# Reading a nanobody interface with a Bradyrhizobium integrase

A tryptophan on a beta strand was the landmark of this site, offering a broad aromatic surface near several lysines and arginines. It belonged to the target, a site-specific integrase/recombinase from Bradyrhizobium, shown here as what may be a single domain.

Target sequence: MILTDRLCEKRVAQRTKFYDRKCPGLYVSITAAGVATFSFKFTDRQTGKQRTGWLGIYNPETFTVEDARSKVYGLKAMGARPWPRPSATRRL

Starting nanobody sequence: QVQLVETGGGLVQPGGSLRLSCTASGFTFSDYMDHWVRQAPGKGLEWLSSIDWSGDRISYADSVKGRFTISRDNAKNTLYLQMNSLQPDDTAVYFCARSPMDHDLDPDPYWGQGTQVTVSS

Folding the sequences together gives this model.
């Protein structure tokens, strides 16, 4: 489906996930208490691992669906662009 | 067993600054993000900032960009939030949170107990 702010404000009987067709990999998880949180599934280009990143909490004044999409687009730009080969000295 | 403990809250005058700390212990996963979230009286939760474990990925909510700075000290397993130019609207309980990034783990964060910040004349 296409995520909307109105969806994030709905009540659900139990925790439910909705994936965004407009921004692939983005989903909102809505709890029975009405808390909507955004997460993004992506492949880390540095390691090749699939990961899920928690993005934030829906707030109609400060963190909307469009804000979540913008955050994901920043993350995808890093993952979608060619990068230099990792240095053998890189440590974490 | 896992624990996040916030410190550094208090009463400050408008225009003032505070530095919040969050010390983590007992976590077994090493691929994660840390977050700051606040809740003003009678309001919903508001995400403020995130940083990953390496410090490479940092993000801010528009409401705090330019005023708040997230950082971490990995040697101390401690997350920080430097808050400048505080106004009465910043009055809230501030929580730190840690979420795993492993695809197979539940992405819901672990939460601290929170620390009160009050901005008042």
């Amino acid at each position: 489906m296409i995520l909307t702010d109105r969806l994030c404000e709905k009540r659900v009987a139990q925790r439910t996930k909705f994936y965004d067709r407009k921004c692939p990999g983005l989903y909102v998880s809505i709890t029975a208490a009405g808390v909507a949180t955004f997460s993004f599934k992506f492949t880390d280009r540095q390691t090749g691992k699939q990961r899920t990143g928690w993005l934030g909490i829906y707030n109609p004044e400060t963190f909307t669906v469009e804000d979540a999409r913008s955050k994901v687009y920043g993350l995808k730009a890093m993952g979608a662009r060619p990068w230099p080969r990792p240095s053998a000295t890189r440590r974490l | 067993q896992v624990q996040l403990v916030e410190t550094g809250g208090g009463l400050v005058q408008p225009g003032g600054s505070l530095r919040l700390s969050c010390t983590a212990s007992g976590f077994t996963f090493s691929d994660y993000m840390d977050h700051w979230v606040r809740q003003a009286p009678g309001k919903g939760l508001e995400w403020l900032s995130s940083i990953d474990w390496s410090g490479d990925r940092i993000s801010y909510a528009d409401s705090v960009k330019g005023r708040f700075t997230i950082s971490r000290d990995n040697a101390k397993n401690t997350l920080y939030l430097q808050m400048n130019s505080l106004q009465p609207d910043d009055t809230a309980v501030y929580f730190c949170a840690r979420s795993p990034m492993d695809h197979d783990l539940d992405p819901d964060p672990y939460w601290g107990q929170g620390t009160q910040v009050t901005v008042s004349s």

Every structure described here was computed, and every binding outcome was inferred from those models rather than measured. Residues are numbered sequentially along each chain, not by an antibody scheme.

The starting nanobody met the target with both its framework and its three variable loops, CDR1, CDR2 and CDR3. Each candidate carried one substitution in the best design so far and was compared with that design.

## Around the binding loops

D31N replaced the nanobody's Asp31, a CDR1 residue that formed a salt bridge with target Arg51. The predicted verdict was reduced binding. The candidate could not be placed reliably on the target. Asparagine has nearly the shape of aspartate but no charge, so the attraction to arginine was probably what mattered.

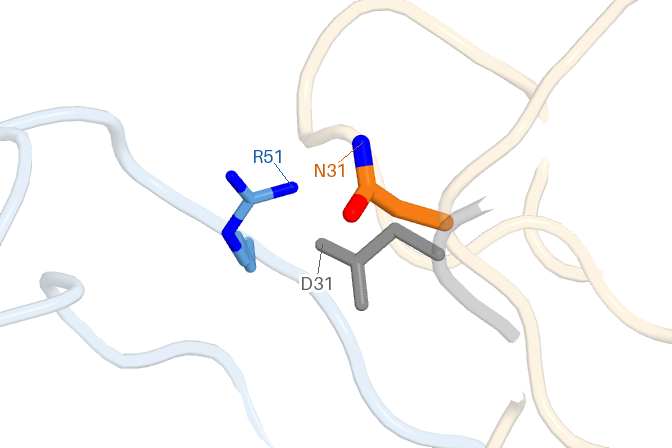
D31N beside target Arg51, with the old side chain in gray, the new one in orange and the target in blue. In every panel, a dashed line is a polar contact in that particular model; the text goes by what most predictions agree on, which may be fewer bonds.

S99W put tryptophan in place of CDR3's Ser99, which only grazed target Trp54. The variant was predicted to leave the nanobody far less able to bind. No dependable model of the complex emerged. A light contact need not mean spare room, and the large indole ring may have crowded the target.

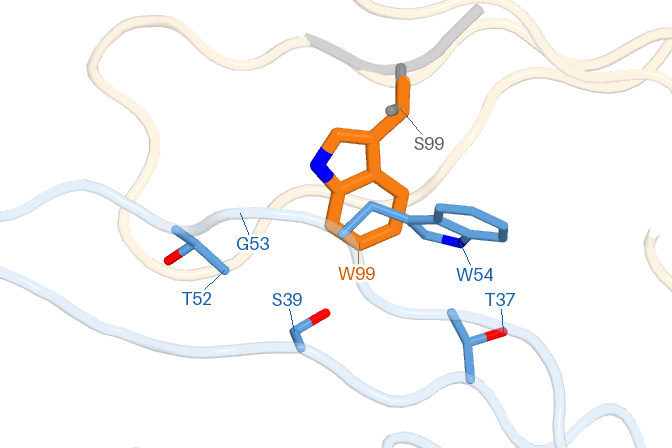
S99W with target Thr37, Ser39, Thr52, Gly53 and Trp54.

H103Y exchanged CDR3's His103, which rested against target Gln50, for tyrosine. The computed binding outlook was negative. The new ring's contacts remained uncertain, but a longer aromatic side chain may have suited this polar, positively charged stretch of the target poorly.

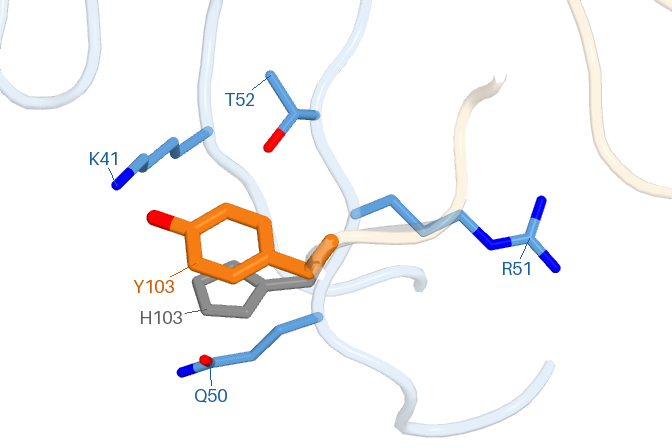
H103Y laid onto the earlier design's pose, near target Lys41, Gln50, Arg51 and Thr52.

S59Y changed Ser59 in CDR2, a hydrogen-bond partner of target Lys71. For binding to the target, it was predicted to be detrimental. The model settled on no clear arrangement. Tyrosine keeps a hydroxyl but holds it much farther from the backbone, probably too far to preserve the same bond.

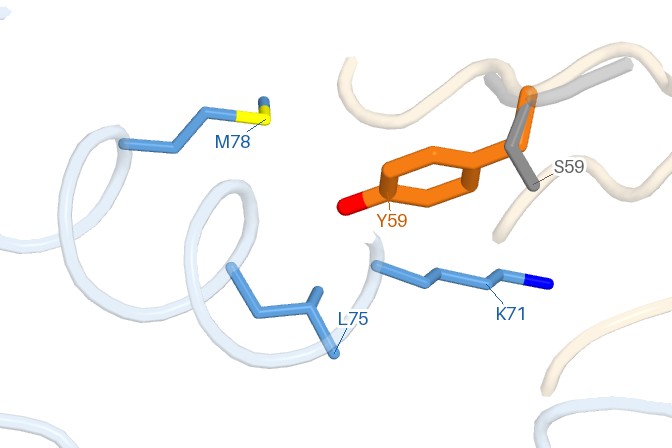
S59Y with target Lys71, Leu75 and Met78.

W53Y gave CDR2 a smaller aromatic residue in place of Trp53, which had no consistent contact with the target. The computed verdict was reduced binding. The candidate's placement was uncertain, and the starting contacts did not explain the loss.

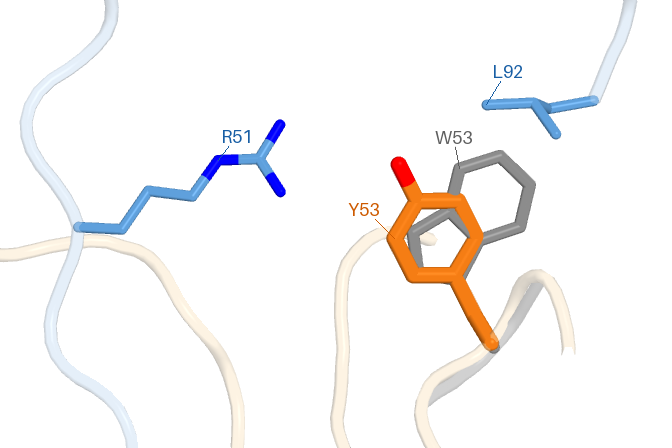
W53Y laid onto the earlier design's pose, with target Arg51 and Leu92.

## The target's strand around Thr52 and Trp54, and nearby Arg15

H35Y enlarged His35, a CDR1 residue that lay against target Trp54. This variant was expected to be much less able to bind. It yielded no trustworthy contacts to inspect. Position 35 sits close to the body of the nanobody, where there may have been little room for a longer ring.

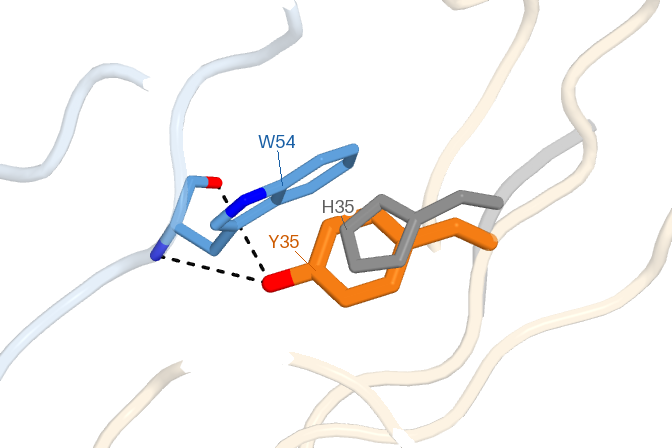
H35Y next to target Trp54.

D108I placed isoleucine at CDR3's Asp108, which formed a salt bridge with target Arg15. The predicted outlook for binding was strongly negative. No reliable complex was obtained. Isoleucine cannot pair with arginine, and its branched hydrocarbon may also have fitted this part of the loop badly.

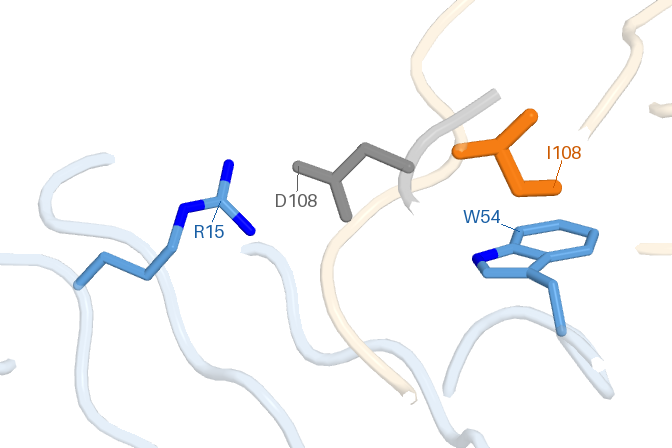
D108I laid onto the earlier design's pose, with target Arg15 and Trp54.

P107F swapped CDR3's Pro107, which sat against target Thr52, for phenylalanine. For modelled binding, the substitution was highly detrimental. Where the new ring would lie was unresolved. Proline restricts the backbone, so the change may have loosened the loop while adding bulk that the target's strands could not accommodate.

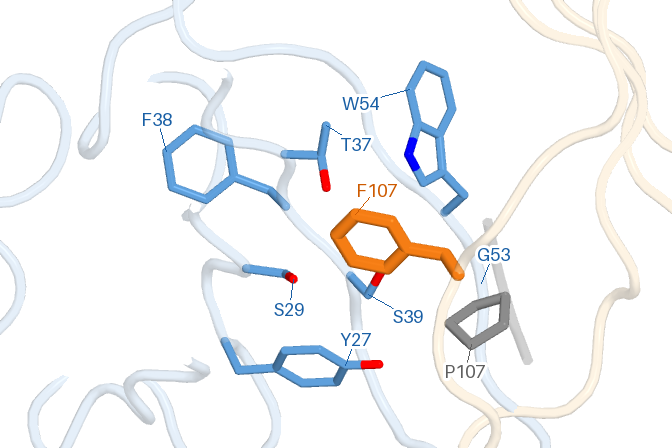
P107F laid onto the earlier design's pose, with target residues including Tyr27, Thr37, Ser39 and Trp54.

M101K introduced lysine at CDR3's Met101, which touched target Phe42 and shared a backbone-to-backbone hydrogen bond with target Thr52. The predicted verdict was sharply reduced binding. The candidate found no convincing position on the target. Lysine is long and flexible like methionine, but its charged tip was probably costly to bury beside phenylalanine.

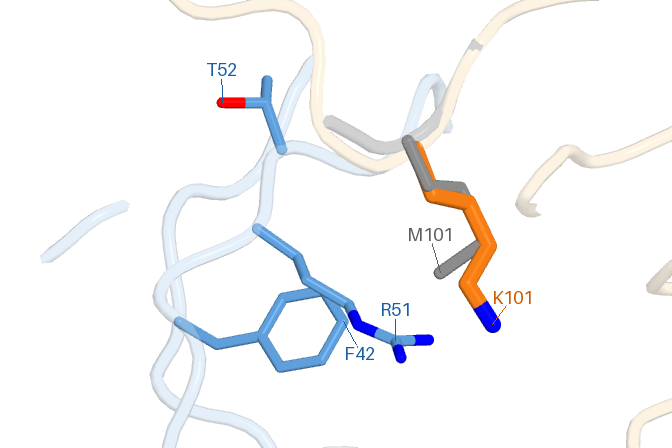
M101K laid onto the earlier design's pose, near target Phe42, Arg51 and Thr52.

D108K reversed the charge of the nanobody's Asp108, the partner of target Arg15. The variant was predicted to be less able to bind, and its geometry stayed uncertain. Losing the salt bridge could account for both results at this position. Charge alone, however, did not explain why lysine fared less badly than isoleucine.

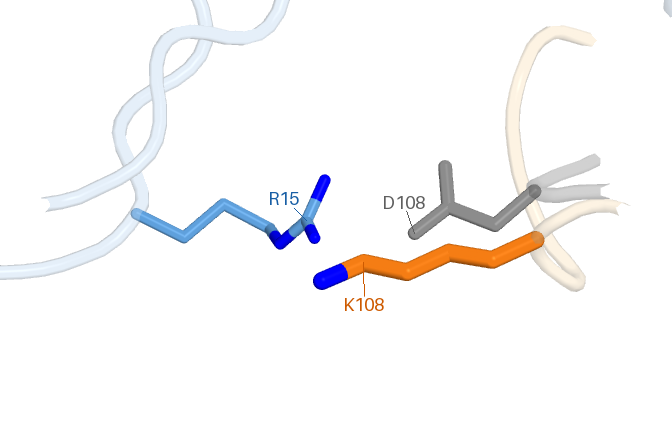
D108K laid onto the earlier design's pose, beside target Arg15.

P109G removed the ring of CDR3's Pro109, which leaned on target Trp54. The modelled binding outlook was very poor. No well-defined complex remained. Glycine offers no side chain and frees the backbone, so both contact surface and loop rigidity may have been lost.

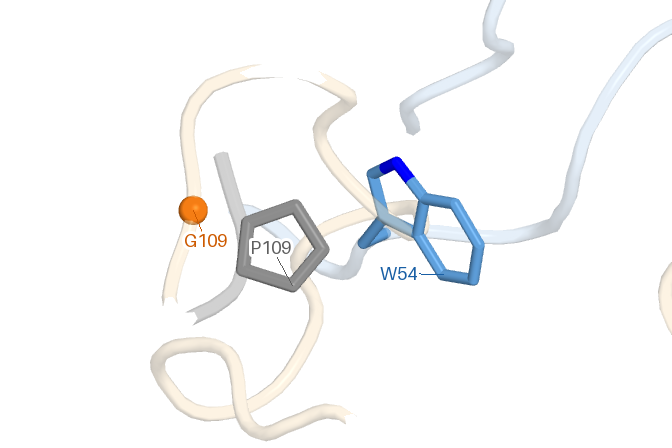
P109G laid onto the earlier design's pose, next to target Trp54.

H35L put leucine where the nanobody's His35 met target Trp54. For binding, this was predicted to be severely detrimental. The leucine's contacts could not be established. Taken with the tyrosine result, this suggested that neither aromatic nor hydrophobic character was enough, and that histidine's compact, polar ring suited the space.

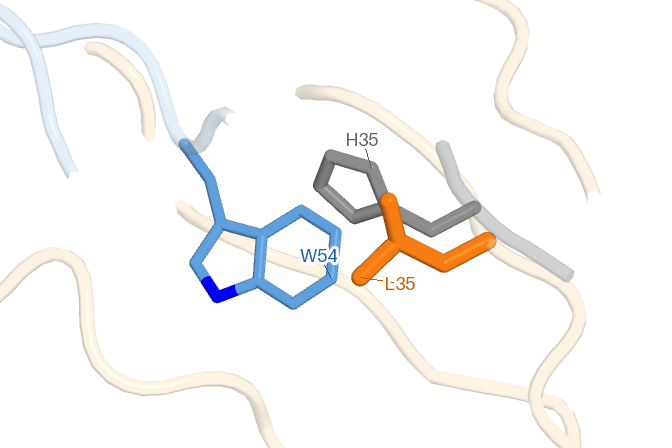
H35L next to target Trp54.

M101E placed glutamate at the nanobody's Met101, the neighbor of target Phe42 and Thr52. The computed verdict was greatly reduced binding, with no credible placement of the candidate. Since both charges had now fared badly here, the likely preference was for an uncharged, hydrophobic side chain.

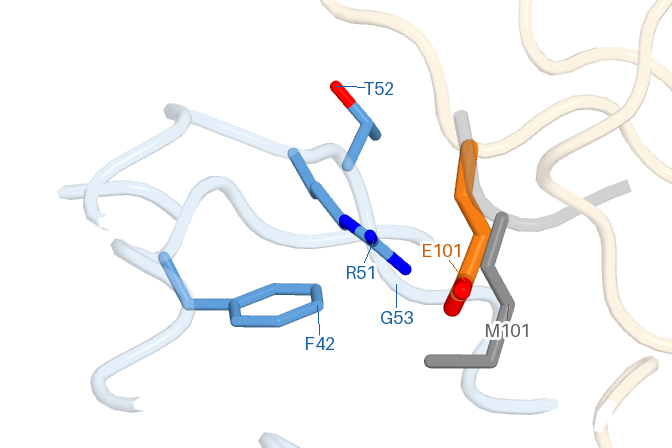
M101E with target Phe42, Arg51, Thr52 and Gly53.

P109W substituted tryptophan for the nanobody's Pro109, which contacted target Trp54. The variant was expected to leave the nanobody far less able to bind. The bound arrangement was again unclear. With both the smallest and the largest residue disfavored, proline's particular shape and backbone constraint seemed the likeliest explanation. The starting nanobody remained the best design so far.

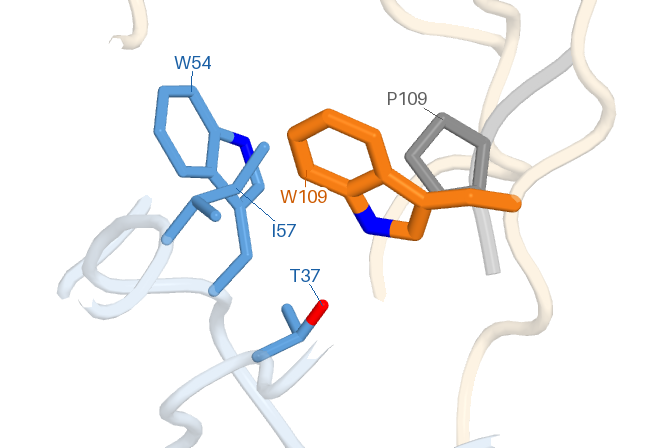
P109W with target Thr37, Trp54 and Ile57.

## The target's Gln50 region and C-terminal segment

H103E put glutamate at CDR3's His103, which lay against target Gln50. The predicted binding outlook was positive, and this candidate became the best design so far.

Glu103 rested against target Lys49. A negative side chain plausibly suited this basic neighborhood better than histidine or tyrosine, although no salt bridge was seen. Elsewhere, nanobody Met33 gained contact with target Trp83, and nanobody Arg57 formed a hydrogen bond to the backbone of target Pro82. Nanobody Asp62 also no longer sat near the like-charged target Asp67. Part of the benefit may therefore have come from a wider adjustment of the interface.

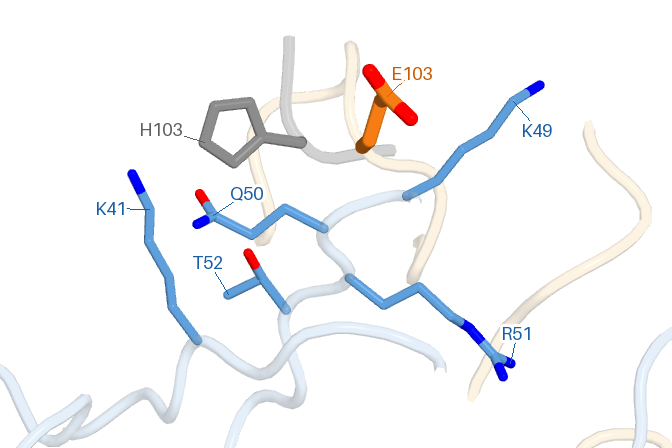
H103E with target Lys41, Lys49, Gln50, Arg51 and Thr52.

R57K was made in the design carrying H103E. There, CDR2's Arg57 touched target Met78 and Trp83 and hydrogen-bonded to the backbone of target Arg81 and Pro82, while lying near Arg81's positive charge. For binding to the target, the substitution was predicted to be about neutral, and it was not carried forward.

Lys57 kept the Trp83 contact and the like-charge proximity but lost the hydrogen bonds and the Met78 contact. Nanobody Ser30, meanwhile, gained contact with target Arg90. A long, positive side chain reaching Trp83 may have been sufficient.

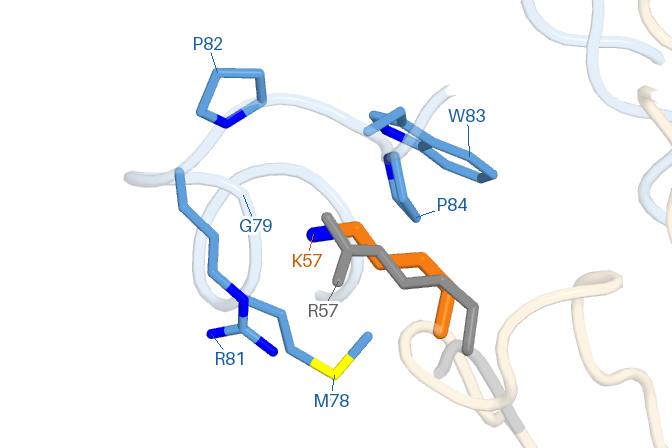
R57K with target residues including Met78, Arg81, Pro82 and Trp83.

S30F, also made in the H103E design, replaced CDR1's Ser30, which touched target Pro86. The predicted verdict was greatly improved binding, and the candidate became the best design so far.

Phe30 lay against both Pro86 and Arg91 of the target. An aromatic ring can cover a proline ring and the long side chain of arginine in a way that serine cannot, which probably contributed to the gain. Nanobody Trp47 also picked up contact with target Trp54. In exchange, nanobody Met101 lost target Phe42, and nanobody Trp111 lost target Trp54 and Ile57, so a higher-ranked design did not have to keep every contact.

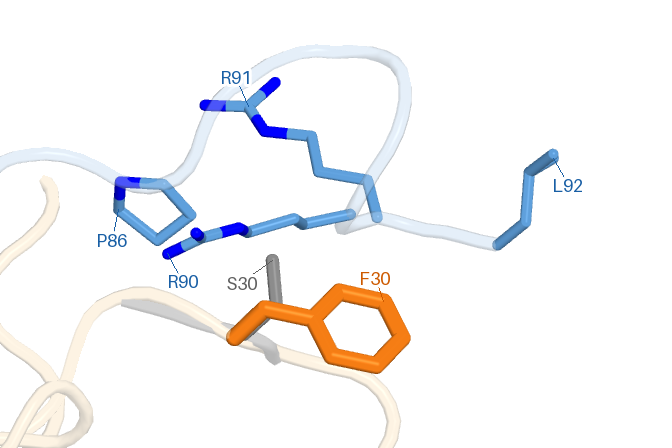
S30F with target Pro86, Arg90, Arg91 and Leu92.

R57S shortened nanobody Arg57 in the design carrying H103E and S30F. The arginine had lain against target Met78, Pro82 and Trp83, with a hydrogen bond to the Pro82 backbone. The variant was predicted to be far less able to bind and was set aside.

Ser57 only brushed target Pro82, Trp83 and Pro84. Lysine had been tolerated without the hydrogen bonds, albeit before S30F was added, so lost reach and packing seemed the more likely cause.

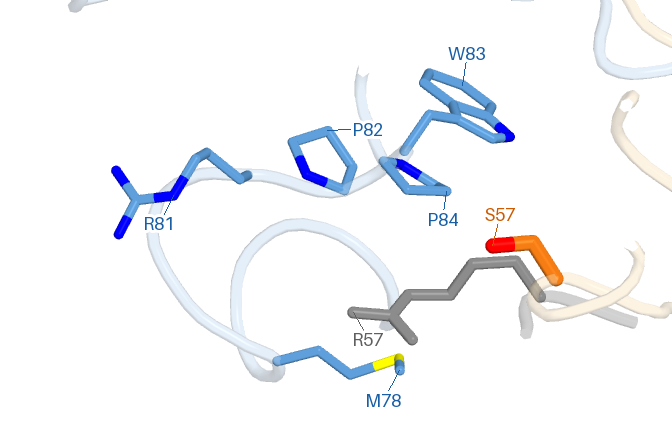
R57S with target Met78, Arg81, Pro82, Trp83 and Pro84.

## The interface as a whole

The best design overall combined S30F and H103E. It ranked far above the start in predicted binding, and its interface was modelled with confidence.

Final nanobody sequence: QVQLVETGGGLVQPGGSLRLSCTASGFTFFDYMDHWVRQAPGKGLEWLSSIDWSGDRISYADSVKGRFTISRDNAKNTLYLQMNSLQPDDTAVYFCARSPMDEDLDPDPYWGQGTQVTVSS

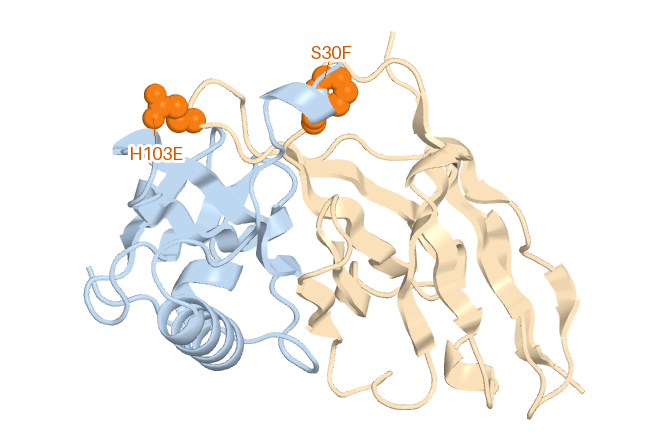
The final complex, with the target in pale blue, the nanobody in pale orange and the side chains that differ from the start as orange spheres.

Along the target's strands, the predictions favored a close fit. Nanobody His35, Trp47 and Pro109 gathered around target Trp54, while Pro107 and an uncharged Met101 met target Thr52. Framework residues Val37 and Leu45 covered target Ile57, though the framework was never varied.

Near the target's positive charges, the predictions favored acidic or small polar residues. Nanobody Asp31 paired with target Arg51 and Arg85, and Asp106 and Asp108 with target Arg15. Nanobody Glu103 lay along target Lys49 and Gln50, and Ser59 hydrogen-bonded to target Lys71.

Against the target's proline-rich C-terminal segment, they favored large side chains: phenylalanine at nanobody position 30, a long residue such as arginine at 57, and tryptophan at 53. In the final model, that tryptophan touched target Pro84, Arg85, Pro86 and Arg90.

The changes to avoid in the nanobody, by these predictions, were bulky rings at 59 or 99, tyrosine at 53 or 103, either charge at 101, a short side chain at 57, loss of the acids at 31 or 108, and replacement of His35 or either contacting CDR3 proline.